# Substitutions in a nanobody against Vibrio cholerae thiol peroxidase

The target was thiol peroxidase from Vibrio cholerae serotype O1.

Target sequence: MTVTFQNNPVSISGSFPKVGDRLPSFTLCGADLNDLNNEDFKGKKIVMSIFPSIDTPVCSKSVKVLQNALMTRSDTVLLCVSADLPFAMSRFCTEHAVANVTNASFFREPAFTERFGVNLNEGALRGLAARAVIVADEFGVITHSELVNEITNEPDYDRILMSL

Starting nanobody, numbered sequentially along the chain: QVQLVESGGGMVQPGGSLRLSCAASGFSSSKYPMSWVRRAPGKGPEWVSYISDDGSVKIYADSVKGRFTISRDNAKNTLYLQMNSLKPEDTALYYCARHDTKKKIPETYWGQGTQVTVSS

The two are predicted to dock like this:
């Protein structure tokens, strides 16, 4: 399966989950360096925003757009997932007025990208995640599943918000 | 119990000024970043301004830059928003928000809001 980076094909591996599936199991590193897993979000809707790095313009824009759209939804958690170390994700949030986001890193759980079907498995970006948004309801059932074909493009914010 | 109480809203003509206050109780405001958020009639929430826990970082939405100033007085447990050169589009219910960014899953606590109306 392939996506593109600046219109050049990049192979991805794993199986990207579909609408109607249960959100796959994950263990990720939170901002406090403790593990986050599915049980930490029990009873909440999850908007899982997966991206190559918070330090890129598209990633930084999408996190801000989604935070602002979701900031008053107490039933919903915005979970931002990348290879970045938690320190870099926290610095970004302080610098950009981002306070309503759960940052999560797979730096010590690299199997995450394969399990979620977002693993960039070749080229200069290998080991980073493709751009994707997965929304799960309060029961862990996926209601939006978007693998962004061109990594530098933004996700479809309107469809994300309609799935909540 | 945690409380945030906004005040200082009211009616003002375009070009006028208002100063909003948010009195915090039940916690030490110095430990938390805080924000102002507004909701205009028929619209979703719009983030307006953010200030870090120690006041060293202040960030504004583009729509208010140069007109609005966020500040905090941690000794008085109070957040402020100075609003100058007010425009009709600034008409909204303004909320104070406290961000608890140190929790495993960050949380935000909201006040009740204070109404700002800018009209002739």
């Amino acid at each position: 399966m392939t996506v593109t980076f600046q219109n050049n094909p990049v192979s991805i591996s794993g199986s990207f989950p579909k609408v109607g599936d249960r959100l796959p199991s994950f263990t990720l590193c939170g901002a406090d360096l403790n593990d986050l897993n599915n049980e930490d979000f029990k009873g909440k809707k999850i908007v899982m925003s997966i991206f190559p790095s918070i330090d890129t313009p598209v990633c930084s824009k999408s996190v801000k757009v989604l935070q602002n759209a979701l900031m008053t939804r107490s039933d919903t958690v915005l979970l931002c997932v990348s290879a970045d170390l938690p320190f870099a994700m926290s610095r970004f949030c302080t610098e950009h007025a981002v306070a309503n986001v759960t940052n999560a890193s797979f730096f010590r759980e690299p199997a995450f990208t394969e399990r979620f079907g977002v693993n960039l498995n070749e080229g200069a970006l290998r080991g980073l995640a493709a751009r994707a948004v997965i929304v799960a309801d309060e029961f862990g059932v996926i209601t939006h599943s978007e693998l962004v074909n061109e990594i530098t493009n933004e996700p479809d914010y309107d469809r994300i918000l309609m799935s909540l | 119990q945690v409380q945030l109480v906004e005040s200082g809203g009211g009616m003002v003509q375009p070009g006028g000024s208002l100063r909003l206050s948010c009195a915090a109780s039940g916690f030490s405001s110095s430990k938390y970043p805080m924000s102002w958020v507004r909701r205009a009639p028929g619209k979703g929430p719009e983030w307006v301004s953010y200030i870090s826990d120690d006041g060293s970082v202040k960030i504004y939405a583009d729509s208010v830059k140069g007109r609005f100033t966020i500040s905090r007085d941690n000794a008085k447990n109070t957040l402020y928003l100075q609003m100058n050169s007010l425009k009709p589009e600034d008409t909204a219910l303004y909320y104070c928000a406290r961000h608890d960014t140190k929790k495993k899953i960050p949380e935000t606590y909201w006040g009740q809001g204070t109404q700002v109306t800018v009209s002739s």

All structures and binding effects described here, however plausible, were computed rather than measured.

## CDR1, CDR2 and the contact with target Ala99

The Ser28Thr/Thr101Val mutant was predicted to be neutral, leaving the starting nanobody as the current lead. Binder position 28, in CDR1, made no stable contact. In CDR3, valine lay against target Ala99 as the similarly shaped threonine had, suggesting that the hydroxyl was dispensable.

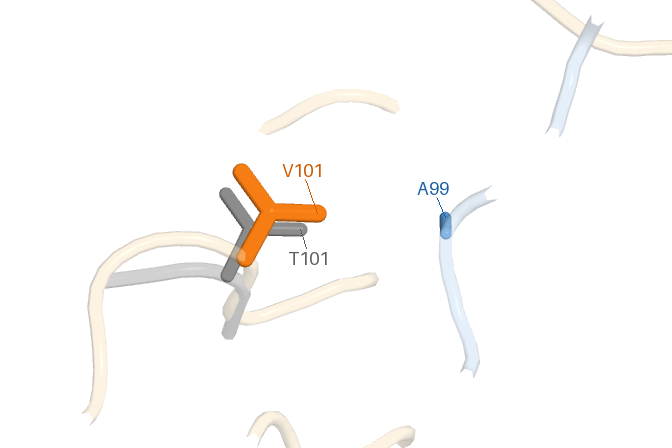
Thr101Val beside target Ala99, with the old side chain in gray, the new one in orange and the target in blue. Here and below, any dashes link polar atoms that lie close in one sampled model; the text follows the consensus of the predictions, so the two can differ.

Ser29Ile/Ser52Thr/Thr101Val slightly strengthened the modelled interaction and became the current lead. Binder Ile29 stayed off the target, Thr52 in CDR2 gained a marginal contact with target Thr94, and position 101 still met target Ala99. This comparison could not separate their contributions.

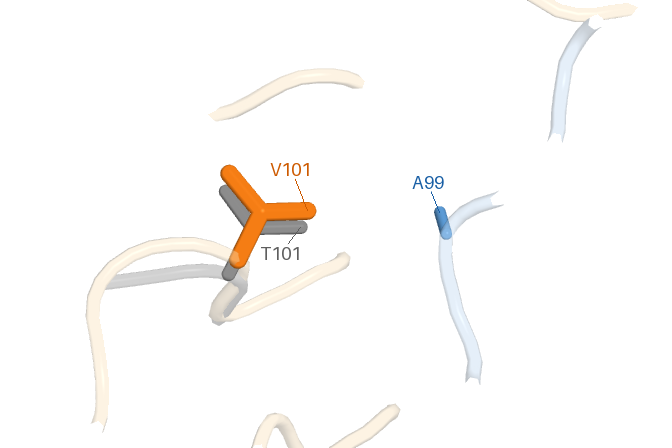
Thr101Val next to target Ala99.

Thr52Ser/Val101Gly was predicted to be deleterious. Both positions lost their contacts, and packing also lapsed between binder Ile59 and target His96 and between binder Pro106 and target Val101. Lacking a side chain, glycine may have uncovered target Ala99 and loosened CDR3.

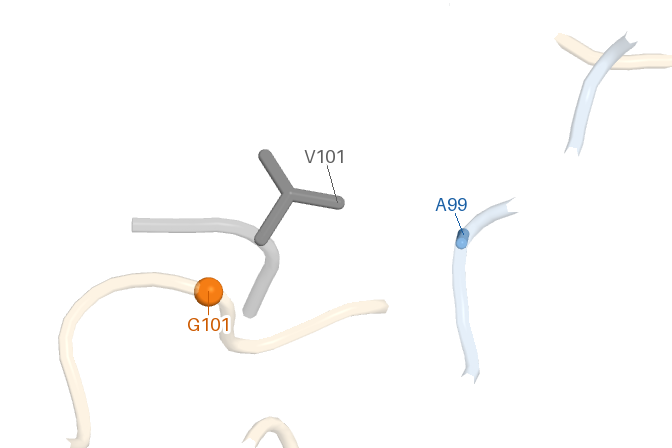
Binder Val101Gly with target Ala99.

Ser28Thr/Thr52Ser left the modelled interaction essentially unchanged and was not kept. Binder position 28 remained outside the interface, and Ser52 grazed target Thr94 as threonine had, so the extra methyl group appeared to matter little.

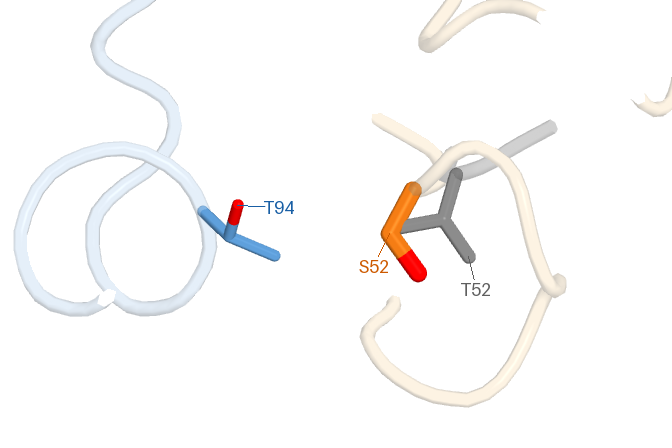
Thr52Ser with target Thr94.

## CDR3 and the target surface around Asp40 and Asn100

With His99Lys/Val101Leu/Pro106Val, the modelled interaction became much weaker. In the current lead, binder His99 and Val101 both rested against target Ala99, while binder Pro106 covered target Val101 and Thr102. The mutant could not be placed reliably, so its contacts were unknown. Longer side chains and the loss of proline's rigidity may have disturbed the loop's fit.

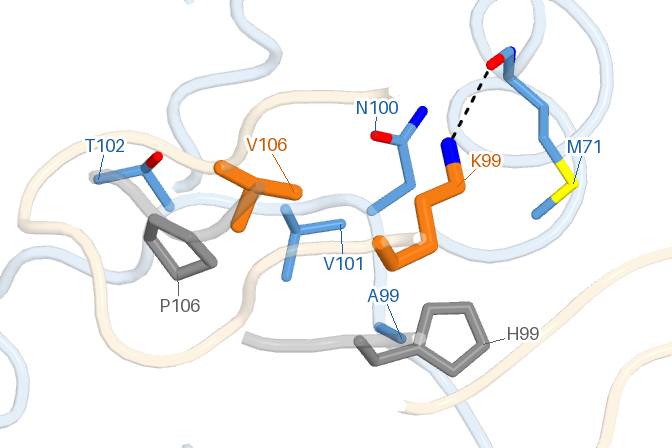
Pro106Val and His99Lys with target Met71, Ala99, Asn100, Val101 and Thr102.

His99Ile/Lys104Tyr was predicted to be strongly deleterious and gave no dependable binding geometry. Binder Lys104 had formed a salt bridge with target Asp40, hydrogen-bonded to the backbone of target Asp35 and lain against target Leu36. Tyrosine offered this acidic patch no positive charge, although replacing binder His99 could equally have been responsible.

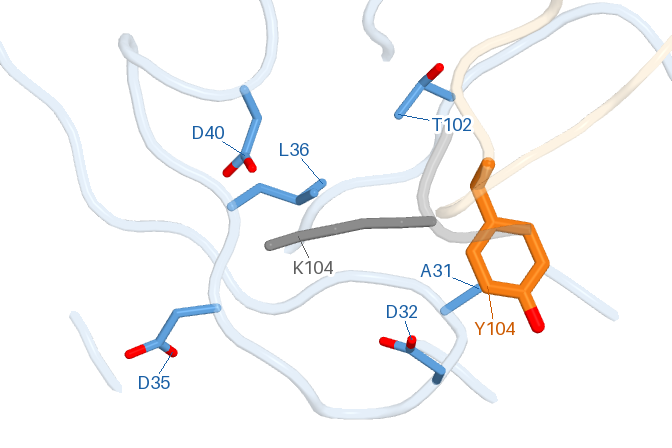
Lys104Tyr with target Asp32, Asp35, Leu36 and Asp40.

Tyr50Gln/Pro106Ile greatly weakened the modelled interaction. Binder Gln50 retained the contact with target Ala97, but Ile106 only skimmed target residues 99 to 102, and binder Val101 lost target Ala99. A new hydrogen bond from binder Trp110 to the backbone of target Met71 did not compensate. Proline's compact ring may have seated CDR3 better, though its loss was not separated from that of the tyrosine.

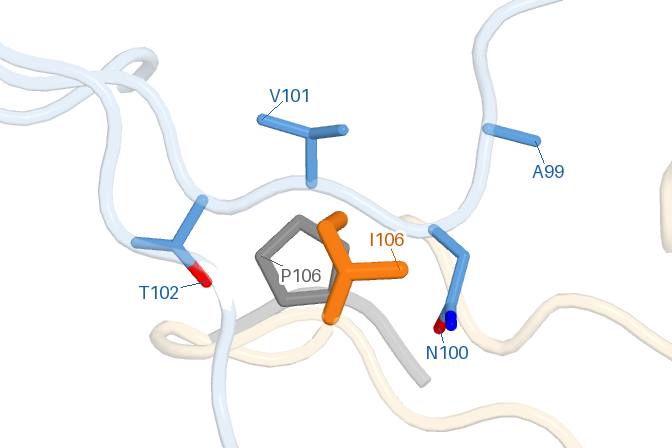
Pro106Ile with target Ala99, Asn100, Val101 and Thr102.

The predicted effect of Thr52Ser/Val101Thr was neutral, and the current lead stood. Both restored residues preserved the existing contacts, with target Thr94 and Ala99 respectively. Because this mutant differed from the starting nanobody only by Ser29Ile, that substitution may have supplied the earlier slight gain, although no contact explained it.

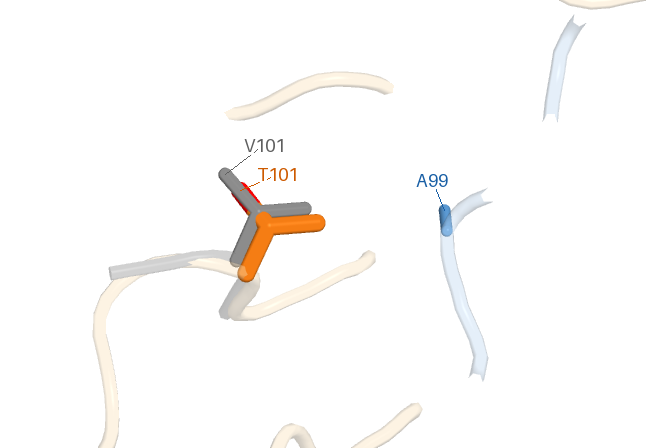
Binder Val101Thr beside target Ala99.

For His99Met/Lys104Arg, the prediction was strongly deleterious, and no trustworthy arrangement of the complex emerged. Arginine kept the charge that had paired with target Asp40, so a cation at binder position 104 was not sufficient. Its broader head may have fitted poorly, or methionine may have been a poor replacement for the histidine ring against target Ala99.

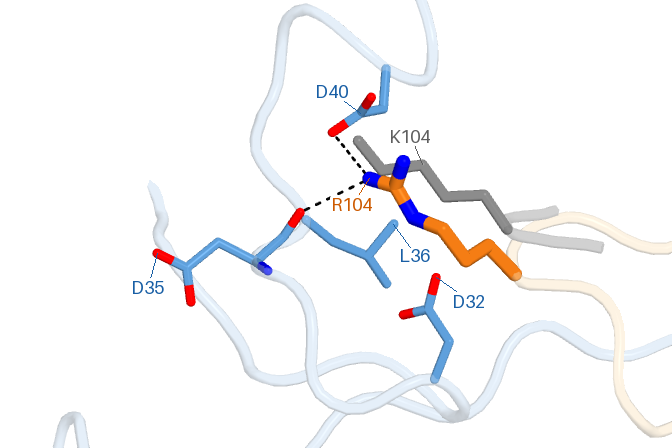
Lys104Arg with target Asp32, Asp35, Leu36 and Asp40.

## CDR2 and the target helix at Thr94 and Glu95

Asp53Glu/Val57Ile was predicted to be beneficial and became the current lead. Binder position 53 had no persistent contact with either acid present. Whereas binder Val57 had only brushed target Thr94, Ile57 packed against target Glu95, plausibly because its extra carbon reached the nonpolar part of that residue.

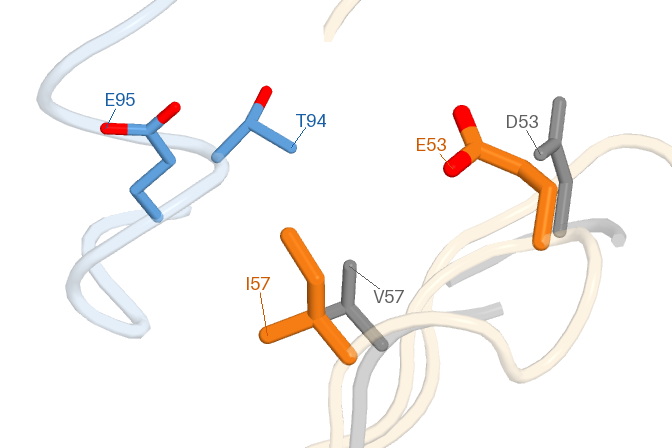
Val57Ile and Asp53Glu with target Thr94 and Glu95.

The modelled interaction weakened with Ser28Thr/Thr52Asn/Ile57Val. Neither Thr28 nor Asn52 of the binder engaged the target, and Val57 exchanged the packing against target Glu95 for a faint contact with target Thr94. Hydrogen bonds from binder Tyr50 to the target Thr94 backbone and from binder Thr108 to target Asn100 also disappeared. This fitted a preference for isoleucine, though the asparagine may have contributed.

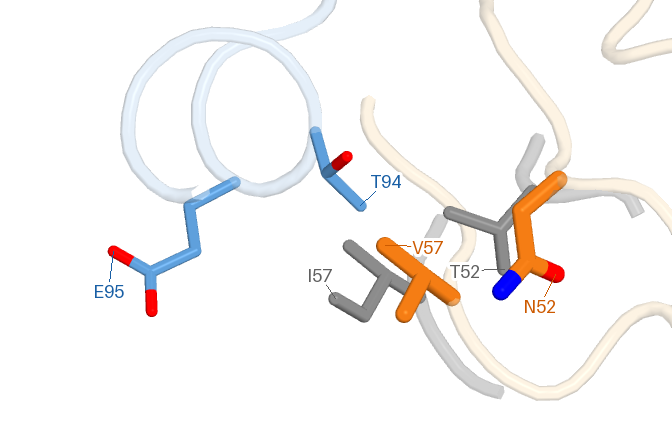
Ile57Val and Thr52Asn with target Thr94 and Glu95.

Thr52Ser/His99Tyr made the modelled interaction far weaker. Binder Tyr99 reached target Asn100 as well as Ala99, and the framework gained two hydrogen bonds. However, CDR2 lost the light touch at position 52, the Tyr50 hydrogen bond and the packing of Ile57 against target Glu95. Since Ser52 had been tolerated before, the larger ring at position 99 was the likelier cause, perhaps shifting the nanobody away from the helix.

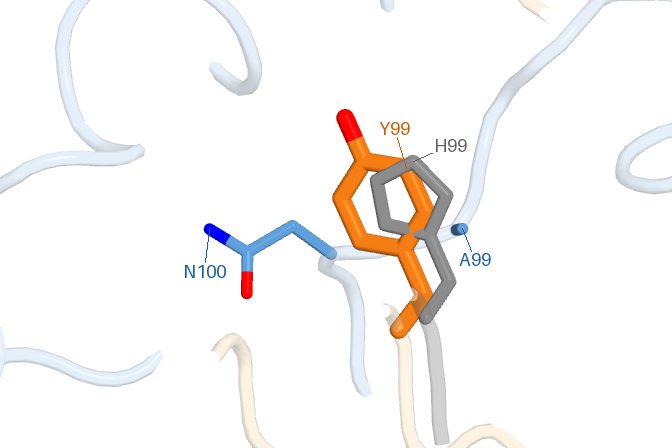
His99Tyr with target Ala99 and Asn100.

Lys31Asp/Thr52Asn was deleterious in the prediction. Binder position 31 stayed off the target and Asn52 still grazed target Thr94, but the hydrogen bond from binder Tyr50 was lost. In the framework, Trp47 moved from target Ala97 to target Met71, which binder Pro45 no longer met. Either the charge reversal or the asparagine may have acted indirectly.

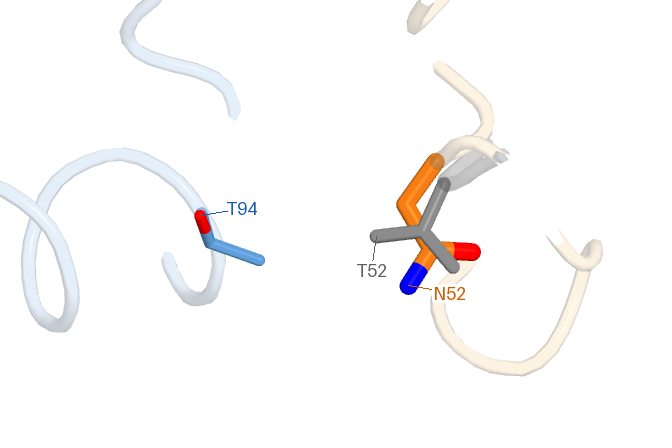
Thr52Asn beside target Thr94.

## CDR3 and the neighbouring loops

Thr52Asn/Ile105His/Thr108Asn was predicted to be highly deleterious, with no reliable placement on the target. Binder position 52 had made only a marginal contact, whereas Ile105 had nestled against target Phe41 and Val77, and binder Thr108 had hydrogen-bonded to target Asn100. Polar histidine probably suited the hydrophobic patch poorly, but any of the three substitutions could have contributed.

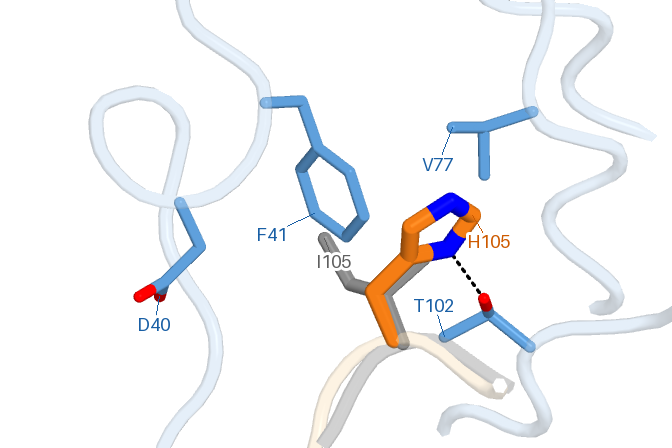
Ile105His with target Asp40, Phe41, Val77 and Thr102.

Ser28Thr/Glu53Asp/Val101Thr had a neutral predicted effect and was not carried forward. Binder positions 28 and 53 remained out of contact, and Thr101 still met target Ala99, although binder Pro45 lost target Met71. Tolerance of the reversion at position 53 suggested that Ile57 accounted for the earlier CDR2 gain.

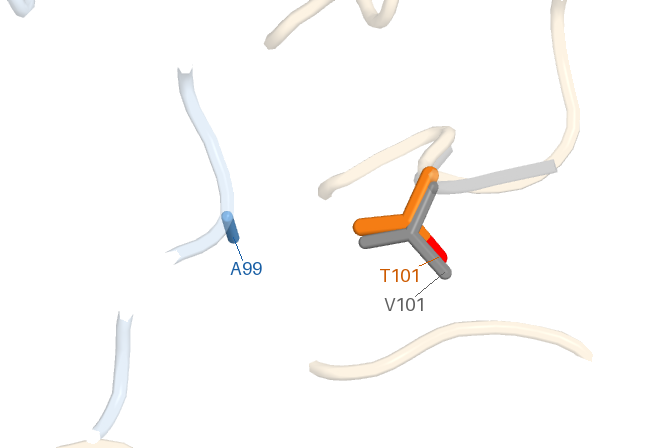
Binder Val101Thr with target Ala99.

Ser56Gly, combined with two other substitutions as Ile29Ser/Ser56Gly/Val101Gly, sharply weakened the modelled interaction. Binder positions 29 and 56 made no lasting contact before or after, while Gly101 again lost target Ala99. The binder's Tyr50 and Thr108 hydrogen bonds and its Ile57 packing vanished too. Two new glycines may have made the loops too flexible, and removing Ile29 may have added to the cost.

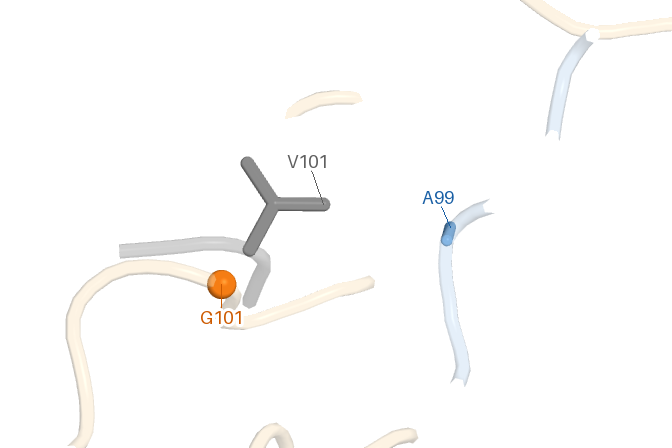
Binder Val101Gly beside target Ala99.

Pro33Gln/Glu107Ala was predicted to be beneficial and became the current lead. In CDR1, Pro33 had made no stable contact, whereas the longer, polar glutamine hydrogen-bonded to target Thr94. Binder position 107 only brushed target Asn100 in either form. The new bond was a plausible explanation, but removing a negative charge from CDR3 may also have helped.

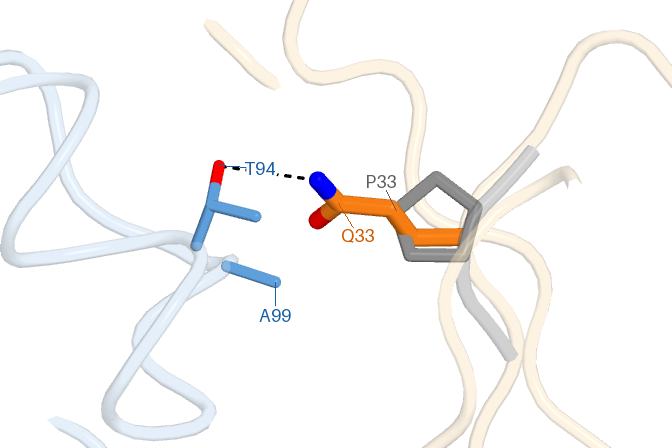
Pro33Gln with target Thr94 and Ala99.

## The whole interface

This last mutant was the best overall, with a modelled interaction far stronger than that of the starting nanobody. It carried Ser29Ile/Pro33Gln/Ser52Thr/Asp53Glu/Val57Ile/Thr101Val/Glu107Ala.

Final sequence: QVQLVESGGGMVQPGGSLRLSCAASGFSISKYQMSWVRRAPGKGPEWVSYITEDGSIKIYADSVKGRFTISRDNAKNTLYLQMNSLKPEDTALYYCARHDVKKKIPATYWGQGTQVTVSS

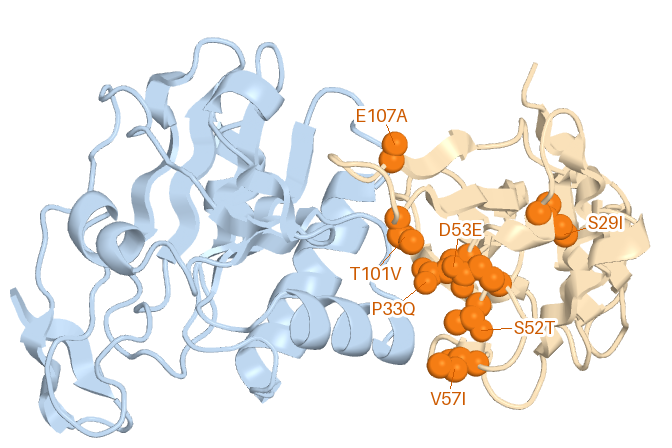
The final complex, with the target in pale blue, the binder in pale orange and the side chains that differ from the start as orange spheres.

The predictions favored a CDR3 that kept His99 and either valine or threonine at position 101 against target Ala99, Lys104 paired with target Asp40, and hydrophobic Ile105 against target Phe41 and Val77. They also favored binder Pro106 over target Val101 and Thr102, and binder Thr108 as a hydrogen-bond partner for target Asn100. Along the target helix, the preferred binder residues were Gln33 and Tyr50, both hydrogen-bonded to target Thr94, and Ile57 against target Glu95. Binder Val37, Pro45, Trp47, Ile59 and Trp110, which were never varied, supplied nonpolar packing around target Met71 and Ala97.

Conservative exchanges at binder positions 28 and 53 were tolerated, as was serine or threonine at 52. The predictions disfavored mutants with glycine at 101, asparagine at 52, or replacements at 50, 99, 104, 105, 106 or 108. Because substitutions were always made in combination, these preferences at individual positions remained inferences.